# Fitting a minibinder to glycine dehydrogenase

A phenylalanine on a loop of the target lies against several strands of a 78-residue minibinder. The target is glycine dehydrogenase (aminomethyl-transferring) from Lentihominibacter faecis, possibly just one domain of it.

Target sequence: MISFAFSLLTSFNNSLYAQKEIGKIKGVKAPVFQSANYSEFVVDFNNSGKTIKEINKALLKKGIFGGKDLSKDFPQFAQSALYCVTEIHTKEDIDKLVFALKEVF

Starting binder: SNIYQPTRTMKDGSTATLFEYIPKDSPLYLLAEDENGNVSIMRGGEKIENPKDYEFEVDGKTYTFKEFVAYVKELAAQ

Predicted structure:
Amino acid sequence: MISFAFSLLTSFNNSLYAQKEIGKIKGVKAPVFQSANYSEFVVDFNNSGKTIKEINKALLKKGIFGGKDLSKDFPQFAQSALYCVTEIHTKEDIDKLVFALKEVF
Amino acid sequence: SNIYQPTRTMKDGSTATLFEYIPKDSPLYLLAEDENGNVSIMRGGEKIENPKDYEFEVDGKTYTFKEFVAYVKELAAQ
Repeated sequence: MISFAFSLLTSFNNSLYAQKEIGKIKGVKAPVFQSANYSEFVVDFNNSGKTIKEINKALLKKGIFGGKDLSKDFPQFAQSALYCVTEIHTKEDIDKLVFALKEVF
Repeated sequence: SNIYQPTRTMKDGSTATLFEYIPKDSPLYLLAEDENGNVSIMRGGEKIENPKDYEFEVDGKTYTFKEFVAYVKELAAQ
């Protein structure tokens, strides 16, 4: 694996970094909207083969909270989740999330 | 133009058009319009249950549901 831990992006915007790395996962669309530099972003898992409920349950087994499931309260965003990544997260926090998401699939 | 307005094909075959609006100092809004023109709105991850009774604030001004939807659609068409 090419390491995310090497000198990558020491000044990187945390939310944009998370969006980019999550969007590399096959069948996962992130971000859904082409918005610059926002702490909140929507991720579409409809083509991932798993529901948000399944994904969040698997993440929780790894000690990680996933994005807010939009399917129940907003069916037009079915199998999409709202993520929030701010300046308080470290690159290590984001890398753990991305790695855990990759293991779900 | 509507080039950057994502759509979603629902499991029943119907289509929804999706919008977002990001205020300067408030959580984002997500909007979904169905084929009948019905619009659902979520603010900061929480669905607005009765948007017709909700007062939307845009740049210090209060908008009704109809005005807010029109405003967001106008922005998306730019």

That phenylalanine is the target's Phe33. Nearby, its Phe74 and Phe77 offer more aromatic surface, while Glu40, Asp44 and Lys68 supply charges. Every structure and binding outcome here is computed, not measured. Each design is compared with its parent, the best binder up to that point, and all changes are in the binder.

## 1. Ile22Met and Leu30Phe

Ile22, on strand 2, touches the target's Tyr38. Leu30, on strand 3, meets the target's Phe33, Val42 and Phe77. In this binder, Ile22Met with Leu30Phe is predicted to reduce binding, so the parent stays. The variant cannot be placed reliably. An added ring may crowd the site, but either change could be responsible.

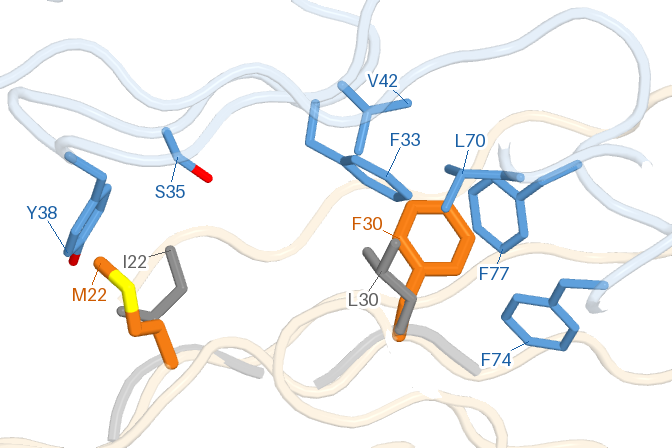
Leu30Phe and Ile22Met overlaid on the parent's pose near the target's Phe33, Tyr38 and Phe77, with old side chains gray, new ones orange and target residues blue. Dashes in these pictures mark polar contacts in a single prediction; only those that persist from model to model count as bonds in the text.

## 2. Arg8Gln

Arg8, on strand 1, forms a salt bridge with the target's Asp44 and hydrogen bonds to its Ser80 and Ala78 backbone. Swapping in Arg8Gln is expected to leave a weaker binder, and the change is dropped. The pose becomes uncertain. Shorter, neutral glutamine cannot form the salt bridge, which probably helps anchor the strand.

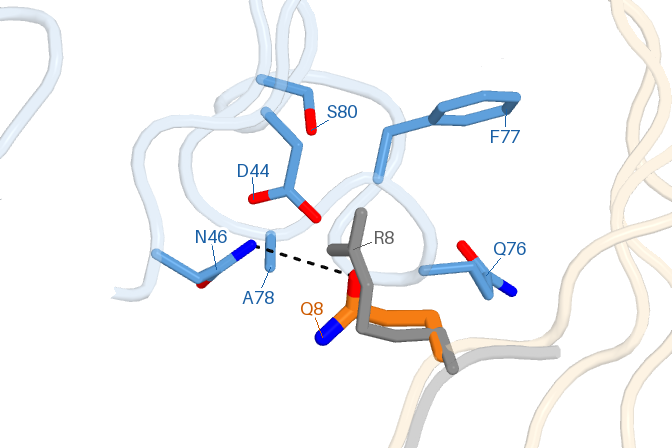
Arg8Gln beside the target's Asp44, Ala78 and Ser80.

## 3. Ile22Lys

This design changes only Ile22, the neighbor of the target's Tyr38. Ile22Lys versus the parent: much stronger predicted binding, making this the new parent.

Lys22 still touches Tyr38. Binder Arg8 trades its hydrogen bonds to Ala78 and Ser80 for contact with the target's Phe77 and Ala78, and Leu30 reaches the target's Phe74. Lysine may suit this spot because its chain can lie along a ring while its charge complements the target's nearby Glu40, although no salt bridge appears.

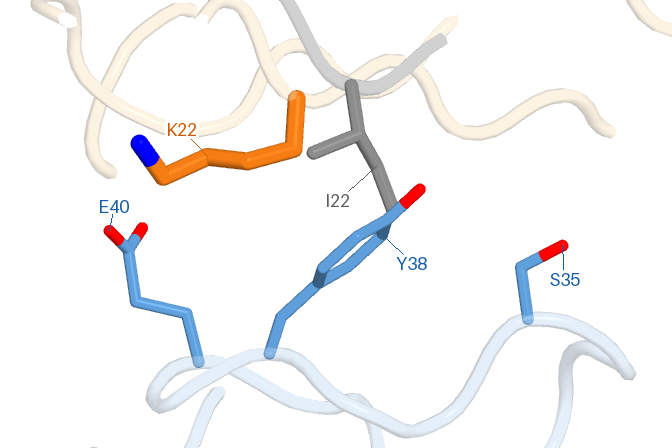
Ile22Lys near the target's Ser35, Tyr38 and Glu40.

## 4. Leu28Pro and Leu30Met

Leu28, in a loop, rests against the target's Tyr38 and Glu40, while Leu30 sits among its Phe33, Val42, Phe74 and Phe77. Together, Leu28Pro and Leu30Met sharply reduce predicted binding, and neither is kept. No dependable pose emerges. Proline may distort the loop, or flexible methionine may fill the hydrophobic patch less well.

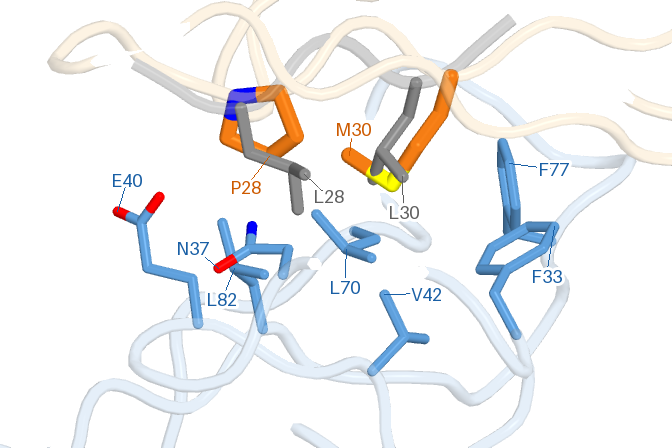
Leu30Met and Leu28Pro near the target's Phe33, Glu40, Val42 and Phe77.

## 5. Glu20Gln

In the current parent, Glu20 on strand 2 touches the target's Phe33 and Tyr38. Swapping in Glu20Gln should leave an about equally good binder by prediction, so the parent stands. Gln20 keeps Phe33 and loses Tyr38. The two side chains are similar in shape, and the charge seems to matter little.

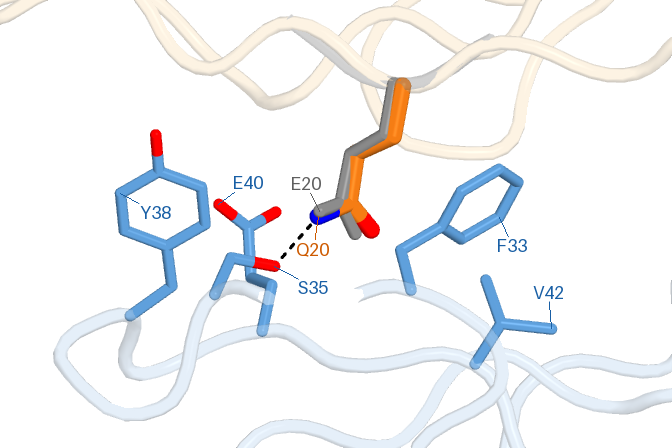
Glu20Gln near the target's Phe33, Ser35 and Tyr38.

## 6. Leu18Gly

Leu18, on strand 2, spans the target's Phe33, Gln76 and Phe77. Leu18Gly versus the parent: far weaker in the prediction, and discarded. Gly18 only grazes the two rings, and binder Arg8 loses the target's Ala78. Removing the side chain probably leaves a hydrophobic gap and may also loosen the strand.

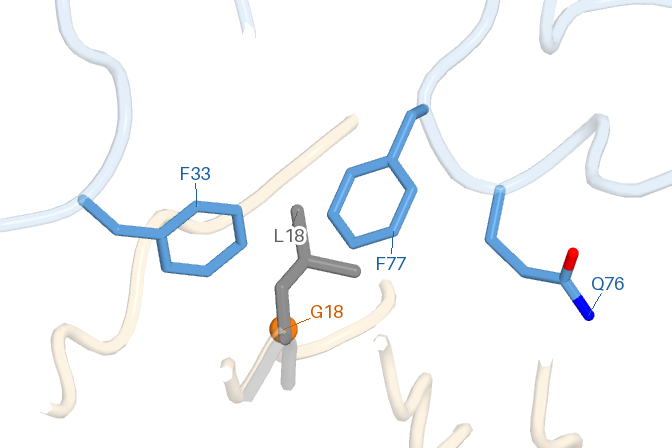
Leu18Gly facing the target's Phe33, Gln76 and Phe77.

## 7. Pro6Ile, Glu20Gln and Glu46Ile

Pro6, on strand 1, touches the target's Phe33, and Glu20 touches Phe33 and Tyr38. Glu46, in a loop, forms a salt bridge with the target's Lys68. In this binder, the three changes are predicted to boost binding, and all carry forward.

Ile6 and Gln20 both meet Phe33, while Ile46 has no lasting partner. Binder Lys47 gains the target's Phe74, and Arg8 and Leu30 give up the contacts they gained in design 3. Isoleucine suits a strand better than proline, which may help. Glu20Gln was neutral alone, but the credit cannot be assigned further. The Lys68 salt bridge appears dispensable.

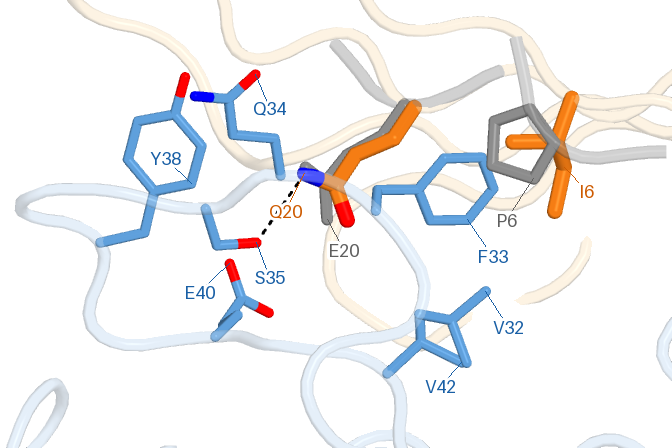
Glu20Gln and Pro6Ile near the target's Val32, Phe33 and Ser35.

## 8. Tyr29Trp and Lys66Asp

Neither Tyr29, on strand 3, nor Lys66, in the binder's helix, makes sustained contact with the target. Swapping in Tyr29Trp and Lys66Asp is expected to give a stronger binder, which becomes the parent. The new residues also stay off the target, but binder Leu28 gains a backbone hydrogen bond to the target's Glu40. The effect may be indirect, through the binder's fold; the contacts do not settle it.

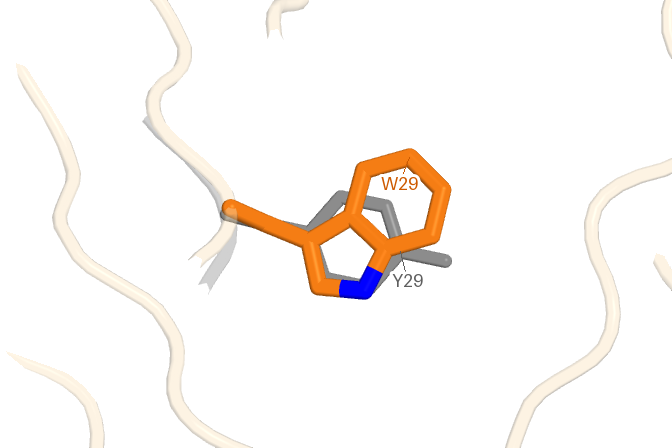
Tyr29Trp, with no target residue close enough to draw.

## 9. Ile6Val and Ile41Met

Ile6 lies against the target's Phe33, and Ile41, on strand 4, just brushes its Phe74. This pair versus the parent: weaker computed binding, so both are dropped. The same contacts persist, and binder Arg8 adds a hydrogen bond to the target's Asn46. Valine may cover Phe33 less fully, or methionine may support the strand less well, but the contacts offer no clear explanation.

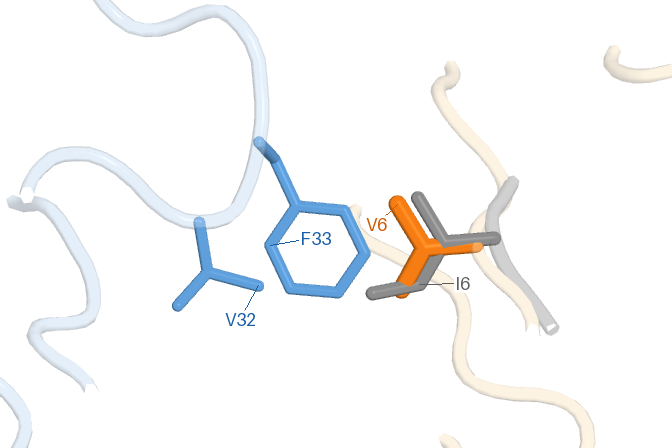
Ile6Val beside the target's Val32 and Phe33.

## 10. Tyr4Arg, Arg8Lys and Leu18Tyr

Tyr4, on strand 1, touches the target's Phe33 and Gln34. Arg8 pairs with its Asp44, and Leu18 spans Phe33, Gln76 and Phe77. These changes greatly reduce predicted binding and are not kept.

Lys8 retains the salt bridge, Arg4 hydrogen bonds to the target's Gln34 backbone, and Tyr18 bonds to the backbone of Gln76 and Phe77. However, binder Leu30 loses the target's Leu70 and Phe77, and Ala32 shifts from Gln76 to Phe74. The new hydrogen bonds may come at the cost of a snug hydrophobic fit.

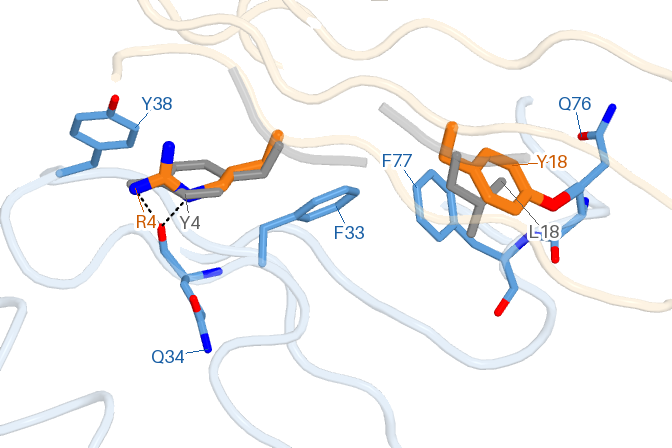
Leu18Tyr and Tyr4Arg near the target's Phe33, Gln34, Gln76 and Phe77.

## 11. Leu30Phe, Ile41Ala and Gly44Ala

Leu30 now meets the target's Val42, Leu70 and Phe77. Ile41 skims the target's Phe74, and the loop residue Gly44 skims its Glu40. Swapping in all three changes leaves a weaker predicted binder, so the parent remains.

Phe30 reaches the target's Phe33 and Leu82 but loses Leu70, and both alanines stay marginal. Binder Gln20 gains the target's Tyr38 and Met42 gains Leu82, while Leu28 loses its hydrogen bond to Glu40. The ring may shift the fit, as suspected in design 1, though the alanines could also unsettle the fold.

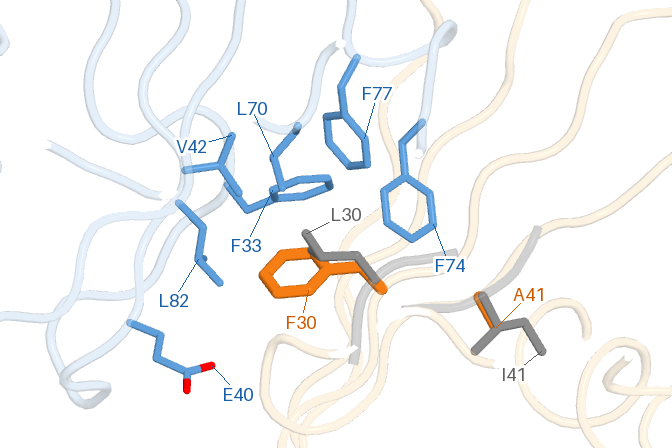
Leu30Phe and Ile41Ala near the target's Phe33, Val42, Phe74 and Phe77.

## 12. Met10Leu, Ala32Phe and Met42Val

Met10, on strand 1, touches the target's Gln76. Ala32, on strand 3, meets its Gln76 and Phe77, and Met42, on strand 4, its Leu70 and Phe74. This trio versus the parent: far weaker by prediction, and set aside. The binder finds no convincing placement. Phenylalanine may not fit where alanine did, and valine may lack methionine's reach.

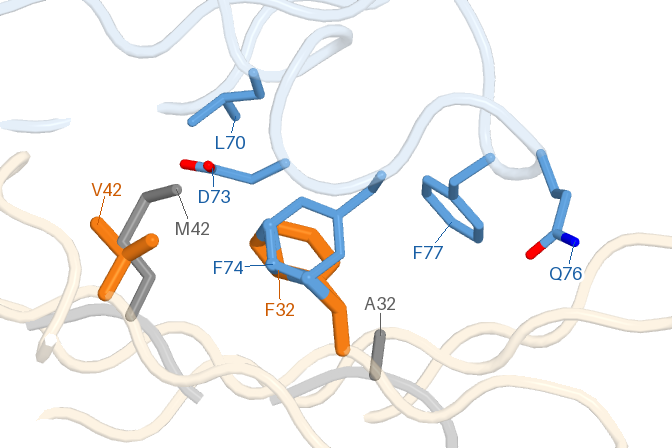
Ala32Phe and Met42Val near the target's Leu70, Phe74, Gln76 and Phe77.

## 13. Lys22Leu and Leu28Pro

Lys22 and Leu28 both touch the target's Tyr38, and Leu28 also contacts and hydrogen bonds to its Glu40. In this binder, the two changes are predicted to reduce binding severely, and neither survives. The pose is unresolved. Leucine probably forfeits the advantage of lysine, and proline may again distort the loop.

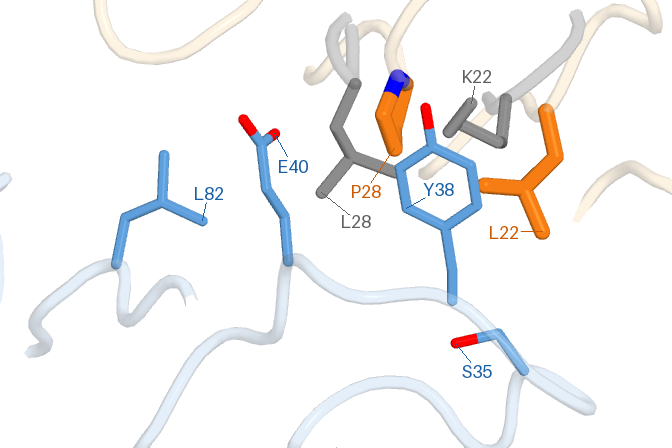
Leu28Pro and Lys22Leu near the target's Tyr38 and Glu40.

## 14. Ala16Glu and Ile41Thr

Ala16, on strand 2, touches the target's Gln76, while Ile41 grazes its Phe74. Swapping in Ala16Glu and Ile41Thr is expected to leave a much weaker binder, so the parent holds.

Both positions keep their partners, and binder Ala32 gains Phe74. But Arg8 loses its salt bridge to the target's Asp44, and Met10 loses Gln76. The new glutamate may divert Arg8, though threonine could also contribute.

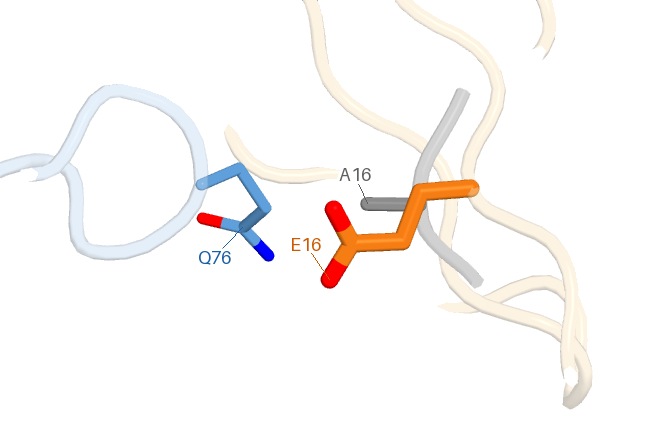
Ala16Glu beside the target's Gln76.

## 15. Tyr4Thr, Leu18Val and Met42Trp

Tyr4 covers the target's Phe33 and Gln34, Leu18 spans its Phe33, Gln76 and Phe77, and Met42 meets its Leu70 and Phe74. These changes versus the parent: much weaker modelled binding, and none is kept. No trustworthy pose is found. Threonine and valine may uncover Phe33, while tryptophan may crowd Phe74.

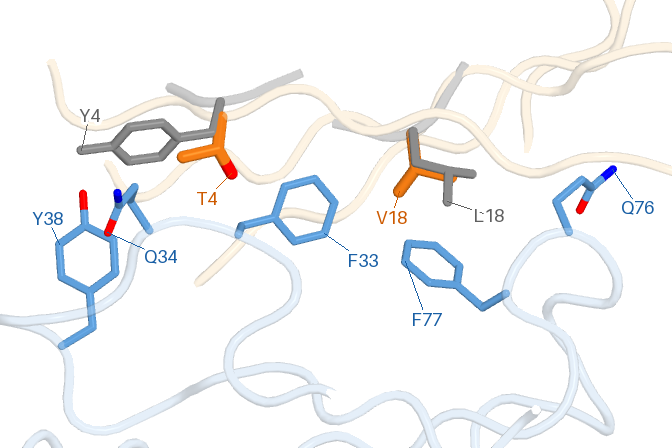
Leu18Val and Tyr4Thr overlaid on the parent's pose near the target's Phe33, Gln34 and Phe77.

## 16. Leu18Gln, Lys22Leu and Ile41Thr

Leu18 sits between the target's Phe33 and Phe77, Lys22 lies along its Tyr38, and Ile41 brushes its Phe74. Together, the changes greatly reduce predicted binding and are dropped. The placement is again uncertain. Polar glutamine probably suits the rings poorly, but both other changes also appear in earlier, weaker designs.

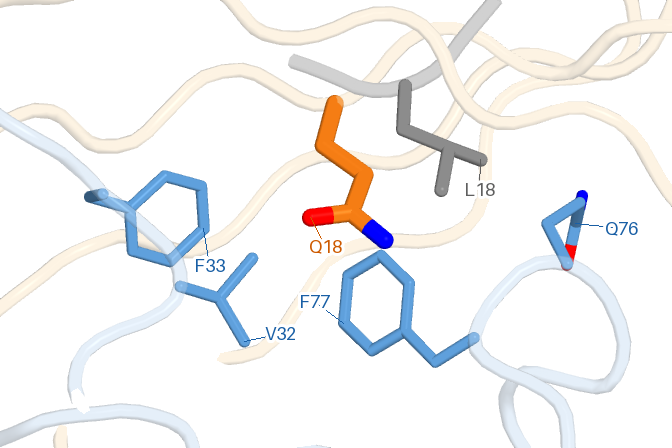
Leu18Gln near the target's Phe33, Gln76 and Phe77.

## What this target wants

The best binder overall is design 8, carrying Pro6Ile, Glu20Gln, Ile22Lys, Tyr29Trp, Glu46Ile and Lys66Asp. It is predicted to bind far better than the start, with a confidently modelled interface.

Final binder: SNIYQITRTMKDGSTATLFQYKPKDSPLWLLAEDENGNVSIMRGGIKIENPKDYEFEVDGKTYTFDEFVAYVKELAAQ

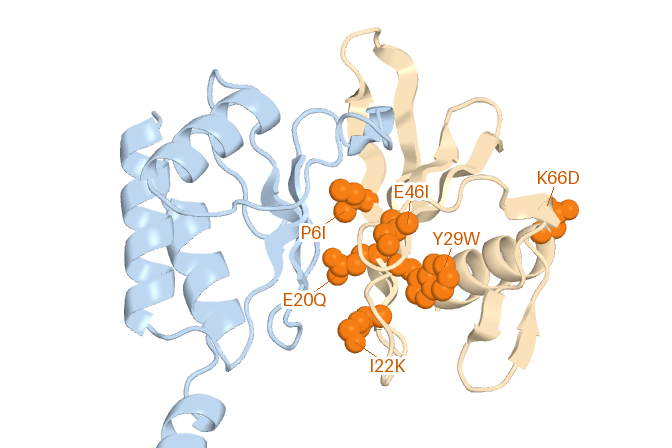
The final complex, with the target pale blue, the binder pale orange and side chains that differ from the start as orange spheres.

The predictions favor close hydrophobic cover of the target's phenylalanines. Binder Leu18 bridges Phe33 and Phe77, Tyr4 and Ile6 add cover on Phe33, Leu30 and Ala32 meet Phe77, and Met42 meets Phe74. Medium aliphatic side chains look best at positions 18, 30 and 42, and small ones at 16 and 32, although of these only position 18 is tested alone.

Around that core, the predictions favor binder Arg8 opposite the target's Asp44 and, most clearly, Lys22 beside its Tyr38. Position 20 accepts glutamate or glutamine; in the final complex, Gln20 hydrogen bonds to the target's Ser35 and Gln34 backbone. Binder Leu28 holds the target's Glu40.

They argue against emptying position 18 or removing the positive charge at 8 or 22. More tentatively, since these come only in combinations, they disfavor proline at 28, glutamate at 16, replacing Ile41, and large rings at 18, 30, 32 or 42.